The target is a GNAT family acetyltransferase from Micrococcales, or possibly one domain of it: MEDGPRVASPEDAGTVTGLVVGAFFDDPTWSWAFPDPRARREQHRAFWGLFVEGALRHDWVWLAAGDVATSIWIPPGRSDMSEEQEARMEALLPDILGPGADRVSEALELFEAAHPRDEPHYYLSLLATDPAQRGHGYGLALLADNLRVIDAEGASAYLEASNPANVALYERYGFAQVGAFDLPDGGPTVHTMWRSPRHAR

The starting binder is a nanobody of 118 residues: QVQLQESGGGLVQPGGSLRLSCIASGRTDKIILLGWFRQVPGKERTFVSGILIIDDIPYYVNSVKGRFTISRDRAKNTVYLQMNSLKPEDTAVYYCAAEVGSFRNYYWGQGTQVTVSS

In silico complex, binder last:
């Protein structure tokens, strides 16, 4: 049953969201952003669900065989969310976090300020492996497959490493660190990384 | 809603100059970047230059660095693009652009034609 990765459809939104929620529960950035572990899973499900819904508009959300990993890409020139979805996010954050919503809003603004604008690129918004399936390289194999498609287009790629432990992993796939920013209130440092087309250089 | 009104396009010889301007109005409080994209017929709009509102740091695509200069009148929500040493490959419709919010949503002007030919 190893047919390679497939593009997710809207019917896959729950599966994709579930993978992200599981994989990011202990992520340094997103556990800092949602600090109550008793509420975090349901807060993350609502939060990531909007990102998944937004990304599914572009046909660049991928599932590895057996649904063991997902990659969520935003193609060049496309938005993460529609204006309607952004309005839903603005309402969601105070609903699920109360005063804690300001911290998440500020973090989102910092991510956007750091996002490069001068060259077209694919944006890896989220990469998640089922925690029960870690250690088999499924997420990295999916990333490699996606990058082969991107390289065939001669396109660049960009990501933020929300967990600094992953910087070295991304470097093995041709990403180089190009910047960093600190999240407020004792939050972690986020590293920004850029990848030029492998076959064009 | 953000409304953008640009002006200043035209026909110019290679090596010439033009100055574009754009006034932003409406709900301008959530604009994070004002700038310019351009579109050649049959191709997607591509970034030319922009200014982040919070710190006035300018950005340029590599093909225009050293030739184009972006500036902003903070009091008037107006952005200017001084285009010097124009080349035929700069021929395009230039759109004023406002990036609003945190998810890469843009508002666009109606566009102004820049034509560089002898």
């Amino acid at each position: 049953m190893e047919d390679g990765p497939r593009v997710a459809s809207p019917e896959d939104a729950g599966t994709v969201t579930g993978l992200v929620v599981g994989a990011f529960f202990d992520d340094p950035t997103w556990s800092w952003a949602f600090p109550d572990p008793r509420a975090r899973r349901e807060q993350h499900r609502a939060f990531w669900g909007l990102f998944v819904e937004g990304a599914l508009r572009h046909d660049w959300v991928w599932l590895a065989a057996g649904d063991v990993a997902t990659s969520i890409w935003i193609p060049p020139g496309r938005s993460d969310m529609s204006e309607e979805q952004e309005a839903r996010m603005e309402a969601l954050l105070p609903d699920i976090l109360g005063p804690g919503a300001d911290r998440v809003s500020e973090a989102l603004e910092l991510f956007e300020a750091a996002h490069p604008r001068d060259e077209p690129h694919y944006y890896l918004s989220l990469l998640a492996t089922d925690p029960a399936q870690r250690g088999h390289g499924y997420g990295l194999a999916l990333l490699a497959d996606n990058l082969r498609v991107i390289d065939a287009e001669g396109a660049s790629a960009y990501l933020e490493a929300s967990n600094p432990a992953n910087v070295a992993l991304y470097e093995r796939y041709g990403f180089a660190q190009v910047g960093a920013f600190d999240l407020p209130d004792g939050g972690p440092t986020v590293h920004t990384m850029w990848r030029s087309p492998r076959h064009a250089r | 809603q953000v409304q953008l009104q640009e002006s200043g396009g035209g026909l110019v010889q290679p090596g010439g100059s033009l100055r574009l301007s754009c006034i932003a109005s409406g709900r301008t409080d959530k604009i994070i970047l004002l700038g310019w994209f351009r579109q050649v017929p049959g191709k997607e709009r591509t970034f030319v230059s922009g200014i982040l509102i919070i710190d006035d740091i300018p950005y340029y695509v590599n093909s225009v660095k050293g030739r184009f200069t972006i500036s902003r009148d903070r009091a008037k929500n107006t952005v200017y693009l001084q285009m010097n040493s124009l080349k035929p490959e700069d021929t395009a419709v230039y759109y004023c652009a406002a990036e609003v919010g945190s998810f890469r949503n843009y508002y666009w002007g109606q566009g102004t034609q820049v034509t560089v030919s002898s």

The site is largely acidic. The target's helices present Glu83, Glu86, Glu90, Glu109 and Glu112 alongside nonpolar Phe51, Met89, Leu108 and Ala113, while its loops supply Ser79, Asp80, Met81, His115, Arg117 and Asp118. The nanobody meets this surface mainly through CDR3, helped by CDR1 and framework residue Phe47. Numbering runs sequentially along each chain and follows no antibody scheme. All structures and outcomes here are computed predictions, and real binding may differ.

Each step makes one or more swaps in the reference, the best design so far, and is judged against it. The first, Y107K in CDR3, ranks level with the starting design. The binder's Tyr107 lies against the target's Glu83 and hydrogen-bonds to it, whereas lysine forms a salt bridge there. One polar partner seems about as good as the other, and tyrosine stays.

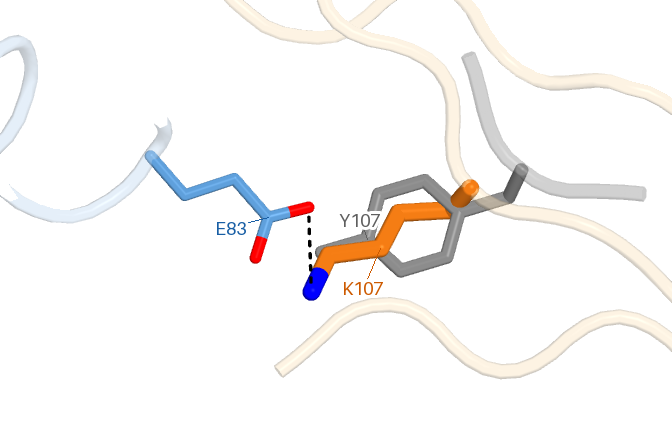
Y107K beside the target's Glu83, with the old side chain in gray, the new one in orange and target residues in blue. Each close-up shows one of several predicted models, with close polar atoms joined by dashes; only those that persist from model to model count as bonds in the text.

I32V, in CDR1, leaves predicted affinity essentially unchanged. Isoleucine rests against the target's Glu112, and valine, one carbon smaller, does the same. The swap is not kept.

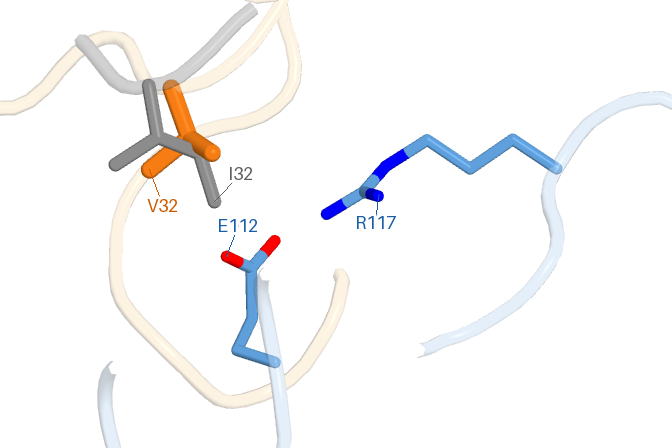
I32V with the target's Glu112 and Arg117.

With I32F, the design is predicted to bind much more tightly. Where isoleucine reaches only the target's Glu112, the phenyl ring also covers Glu109 and Ala113, about a helical turn apart. Glutamate has a nonpolar stem beneath its charge, so even an acidic helix can seat a ring, and this broader coverage probably explains the gain.

CDR3 adjusts as well. Its Ser102 and Arg104 settle against the target's Glu112, while Ser102 leaves Leu108, Phe103 leaves Met89 and Asn105 loses its hydrogen bond to Glu86. This design becomes the reference.

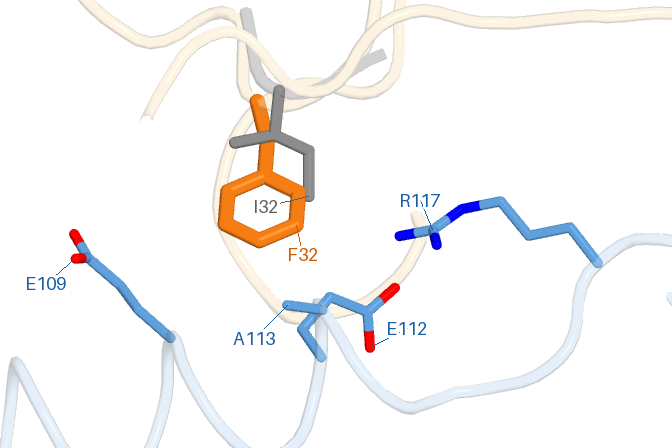
I32F with the target's Glu109, Glu112, Ala113 and Arg117.

I54L/G101S ranks far lower. In the reference, Ile54 of CDR2 only grazes the target's Glu109, and Gly101 of CDR3 only grazes Glu86. The variant cannot be placed reliably on the target, so there are no new contacts to interpret, and this step alone cannot divide the blame. Neither swap is retained.

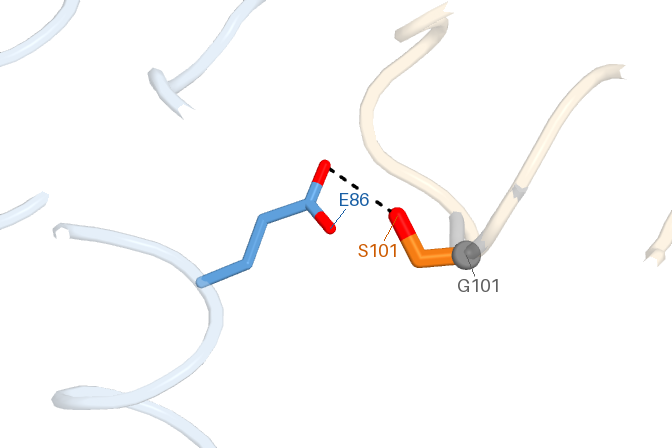
G101S near the target's Glu86.

E99Q is expected to reduce affinity. Glu99 of CDR3 forms a salt bridge with the target's Arg117 but also presses against the like-charged Glu112. Glutamine removes that repulsion and hydrogen-bonds to both residues, while small contacts elsewhere come and go. A likely reading is that this binder has no other acid paired with Arg117, and giving up the charge costs more than the relief is worth. Glutamate stays.

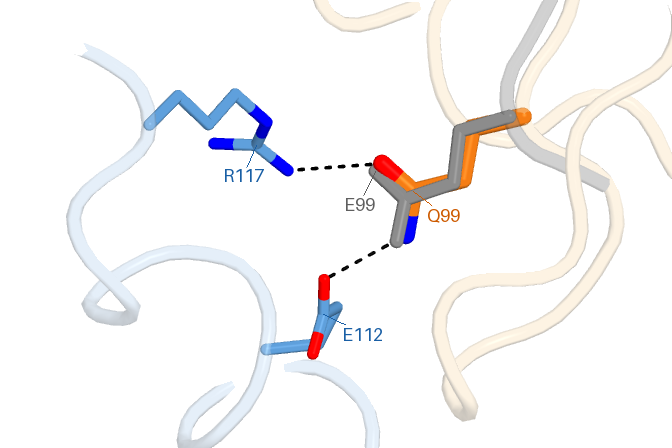
E99Q with the target's Glu112 and Arg117.

G101R brings a large predicted loss. In place of glycine's glancing contact, arginine lies along the target's Glu86 and forms a salt bridge with Glu90, seemingly a good match for an acidic helix. However, the backbone of the binder's Ser102 loses its hydrogen bond to Glu86, even as Asn105 gains one. The binder's Phe47 and Arg104 also slip off the target's Asp118 and Tyr123, respectively. The added side chain appears to disturb the seating of the loop, and it is discarded.

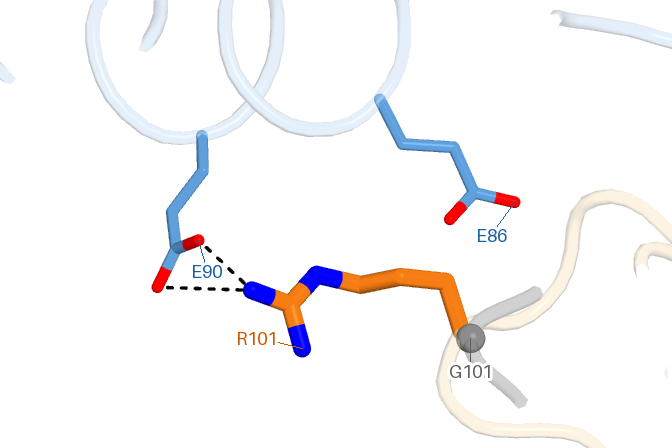
G101R with the target's Glu86 and Glu90.

G101S on its own ranks far worse than the reference. Serine hydrogen-bonds to the target's Glu86, yet the surrounding changes repeat those seen with arginine, including the broken backbone bond from the binder's Ser102. When a small side chain and a large one do similar harm, the inference is that the loop needs glycine's backbone freedom or its lack of bulk. This swap could by itself account for the I54L/G101S result, and Gly101 remains.

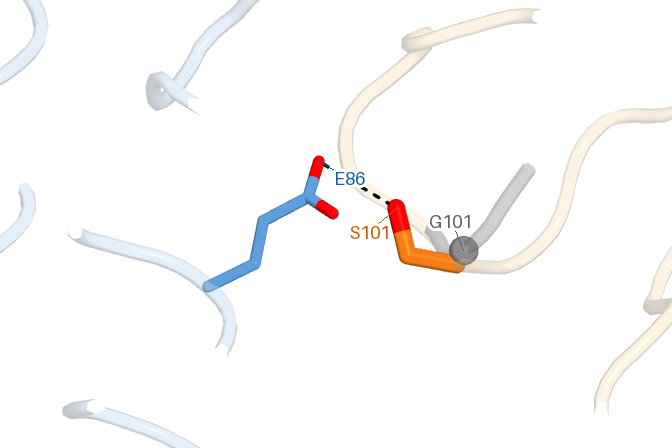
G101S and the target's Glu86.

F103P/Y107D is predicted to bind far more weakly. The binder's Phe103 normally nestles among the target's Phe51, Asp80, Met81, Glu86 and Leu108, and shares a main-chain hydrogen bond with Asp80. Proline lacks both the aromatic ring and a backbone NH, while aspartate at 107 would bring a negative charge toward the target's Glu83. Either could be damaging, but the variant has no dependable pose to show what happens. Both swaps are dropped.

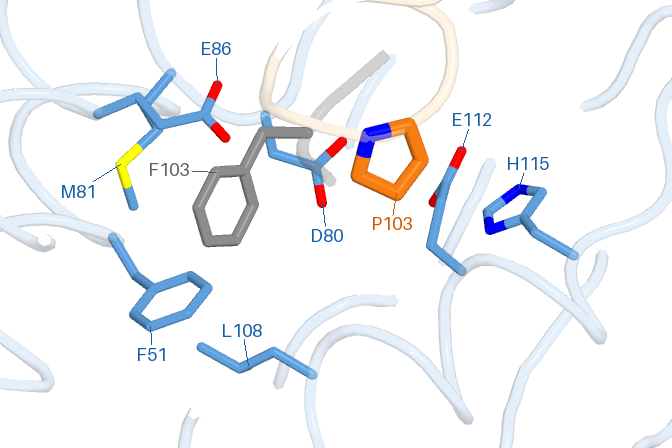
F103P laid onto the earlier design's pose, among the target's Phe51, Asp80, Met81, Glu86, Leu108, Glu112 and His115.

P58A makes no appreciable difference to the ranking. Neither proline nor alanine at this CDR2 position keeps steady contact with the target. The binder's Asn105 regains its hydrogen bond to the target's Glu86 without evident benefit, and the reference stands.

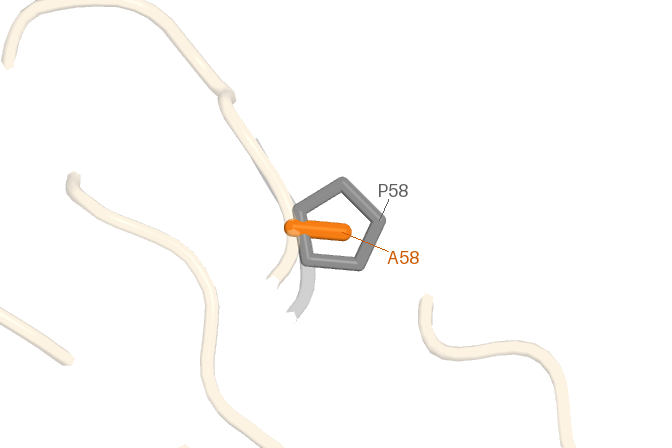
P58A, with no target residue near enough to be drawn.

For Y107G, the prediction is a loss of affinity. Glycine gives up both the packing and the hydrogen bond that tyrosine offers the target's Glu83, and minor gains by the binder's Phe103 and Asn105 do not compensate. Since lysine is tolerated here, what seems to matter is a side chain able to engage Glu83, aromatic or otherwise. Tyr107 is retained.

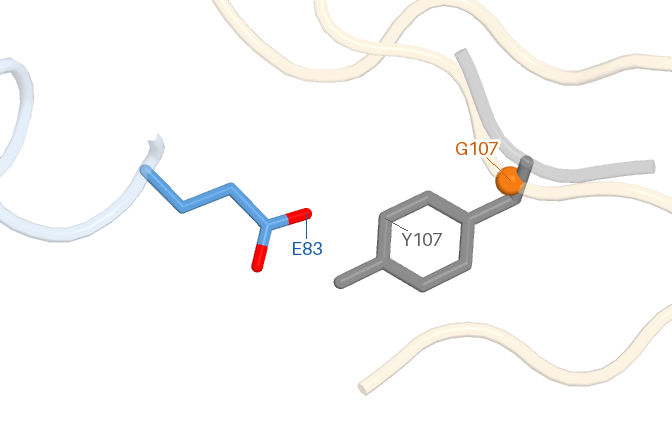
Y107G next to the target's Glu83.

L33E/S102V is expected to enhance affinity. In CDR1, Leu33 simply leans on the target's Arg117, whereas glutamate keeps that contact and adds a salt bridge. In CDR3, valine preserves serine's backbone hydrogen bond to the target's Glu86 and extends its packing from Glu112 to Glu109. The binder's Arg104 loses touch with the target's Tyr123. Charge pairing and fuller coverage of the helix are both plausible contributors, though their shares cannot be separated. The pair enters the reference.

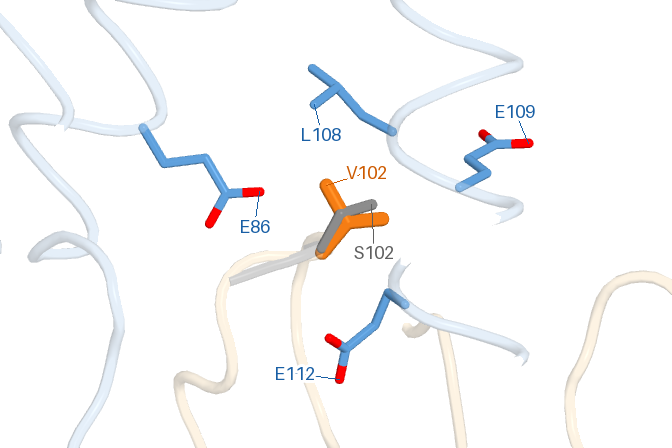
S102V with the target's Glu86, Leu108, Glu109 and Glu112.

The ranking falls much lower with L52V/F103L. Leucine at 103 keeps the main-chain bond to the target's Asp80 and most of phenylalanine's neighbors, but no longer reaches Leu108. In CDR2, Leu52 rests on the target's Ala113, while the shorter valine merely brushes Arg117.

Contacts also loosen elsewhere: the binder's Glu33 stops packing on the target's Arg117, Glu99 loses its salt bridge to that residue, and Phe47 leaves Asp118. Shrinking two nonpolar side chains probably spoils the fit, although either might dominate. Neither swap survives.

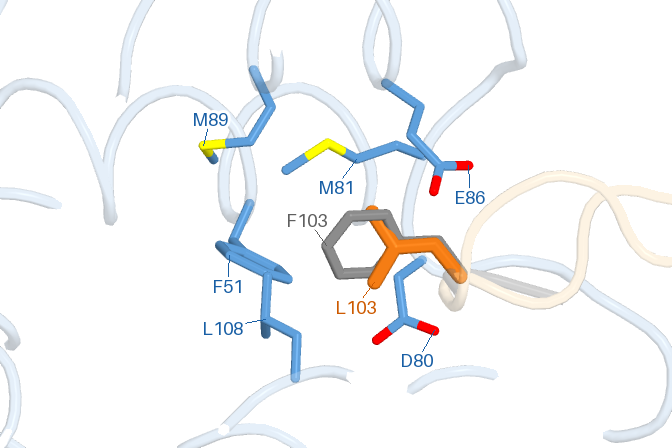
F103L among the target's Phe51, Asp80, Met81, Glu86, Met89 and Leu108.

E99Q, made in the present reference, ranks about the same. Glutamine again replaces the like-charge contact with the target's Glu112 by a hydrogen bond, and again gives up the salt bridge to Arg117. The binder now has Glu33 paired with that arginine, which may be why a swap that was costly before is neutral here. With nothing gained, Glu99 stays.

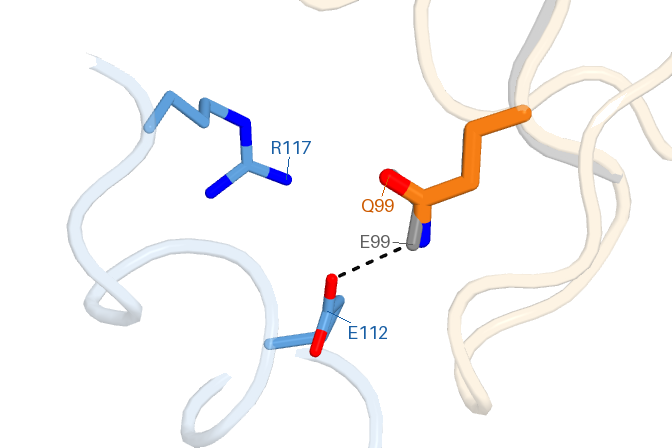
E99Q in the Glu33-containing binder, with the target's Glu112 and Arg117.

G101D/V102I is expected to reduce affinity sharply. Aspartate replaces the glycine with an acid close to the target's Glu86, and isoleucine enlarges a side chain already in contact with Glu109 and Glu112. No trustworthy pose emerges. The earlier results at 101 make aspartate the likelier cause, but isoleucine is not tested alone, and both are set aside.

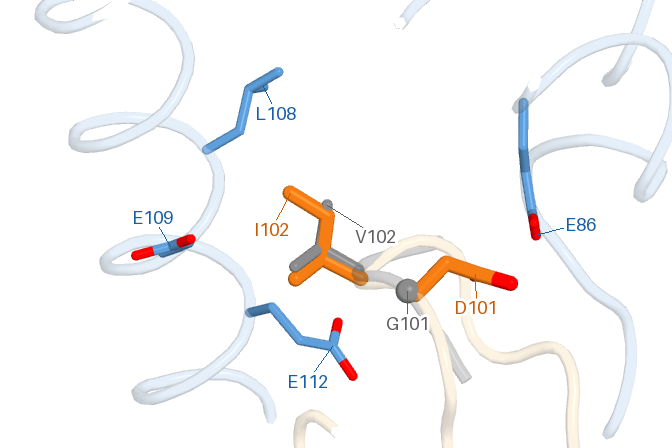
G101D/V102I with the target's Glu86, Leu108, Glu109 and Glu112.

K30R/I54K yields a predicted gain. Arginine at 30 in CDR1 maintains the salt bridge that lysine makes with the target's Glu90. Lysine at 54 turns isoleucine's marginal contact with the target's Glu109 into a salt bridge. The binder's Tyr59 also comes to rest on the target's Arg117, while Leu52 leaves Ala113 and Glu99 loses its bridge to Arg117. The new charge pair is an appealing explanation, but neither swap is isolated. Both join the reference.

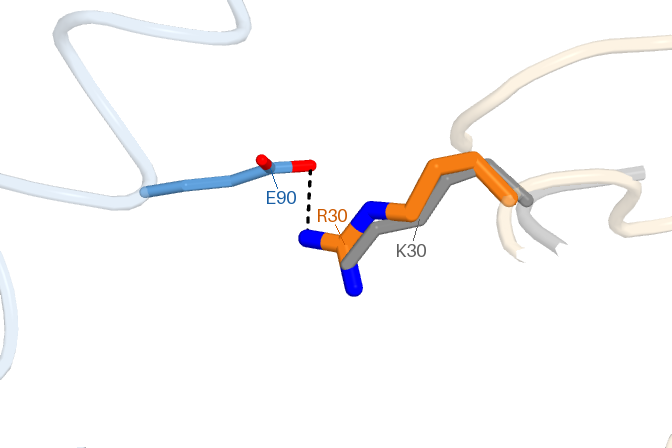
K30R facing the target's Glu90.

Y59F is predicted to bind about as tightly as the reference. Either ring at this CDR2 position lies against the target's Arg117, which suggests that the hydroxyl contributes little. Tyrosine is kept.

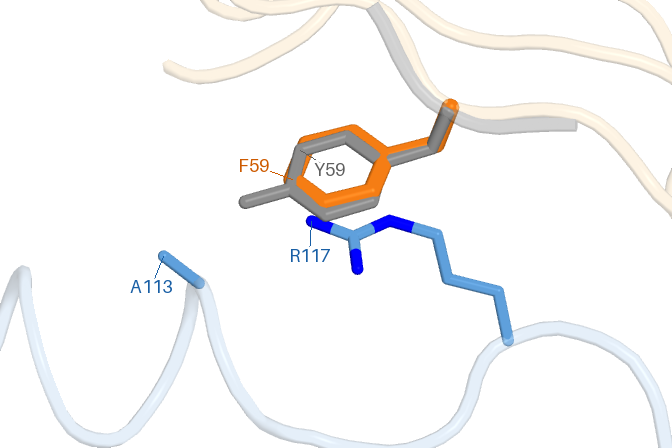
Y59F with the target's Ala113 and Arg117.

The best design overall carries K30R/I32F/L33E/I54K/S102V. It ranks far higher than the starting nanobody, and its interface is predicted with confidence: QVQLQESGGGLVQPGGSLRLSCIASGRTDRIFELGWFRQVPGKERTFVSGILIKDDIPYYVNSVKGRFTISRDRAKNTVYLQMNSLKPEDTAVYYCAAEVGVFRNYYWGQGTQVTVSS

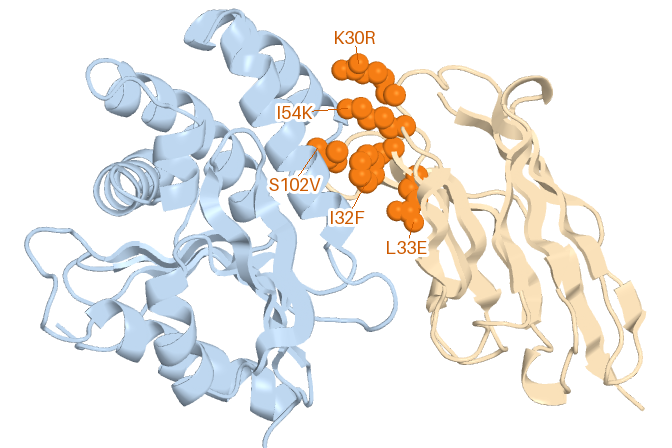
The final complex, with the target in pale blue, the binder in pale orange and side chains that differ from the start as orange spheres.

The predictions favor a binder that combines close nonpolar packing with well-placed charges. The clearest preference is an aromatic ring at 32, spanning the target's Glu109, Glu112 and Ala113. The binder's CDR3 carries the core: Val102 lies on the same helix, Phe103 sits by Phe51, Met81 and Leu108, Arg104 pairs with Asp80, and Asn105 hydrogen-bonds to Ser79 and the Met81 backbone. Positions 104 and 105 are never varied, so their value is inferred from contacts alone.

Around that core, the favored design has basic side chains at 30 and 54 for the target's Glu90 and Glu109, an acid at 33 and a ring at 59 for Arg117, and a partner for Glu83 at 107, where tyrosine or lysine serves. Several of these are supported only by paired swaps. The predictions argue against replacing Gly101, even to add an attractive contact, and against stripping the side chain from 107, shrinking Leu52 and Phe103 together, or leaving the target's Arg117 without an acidic partner.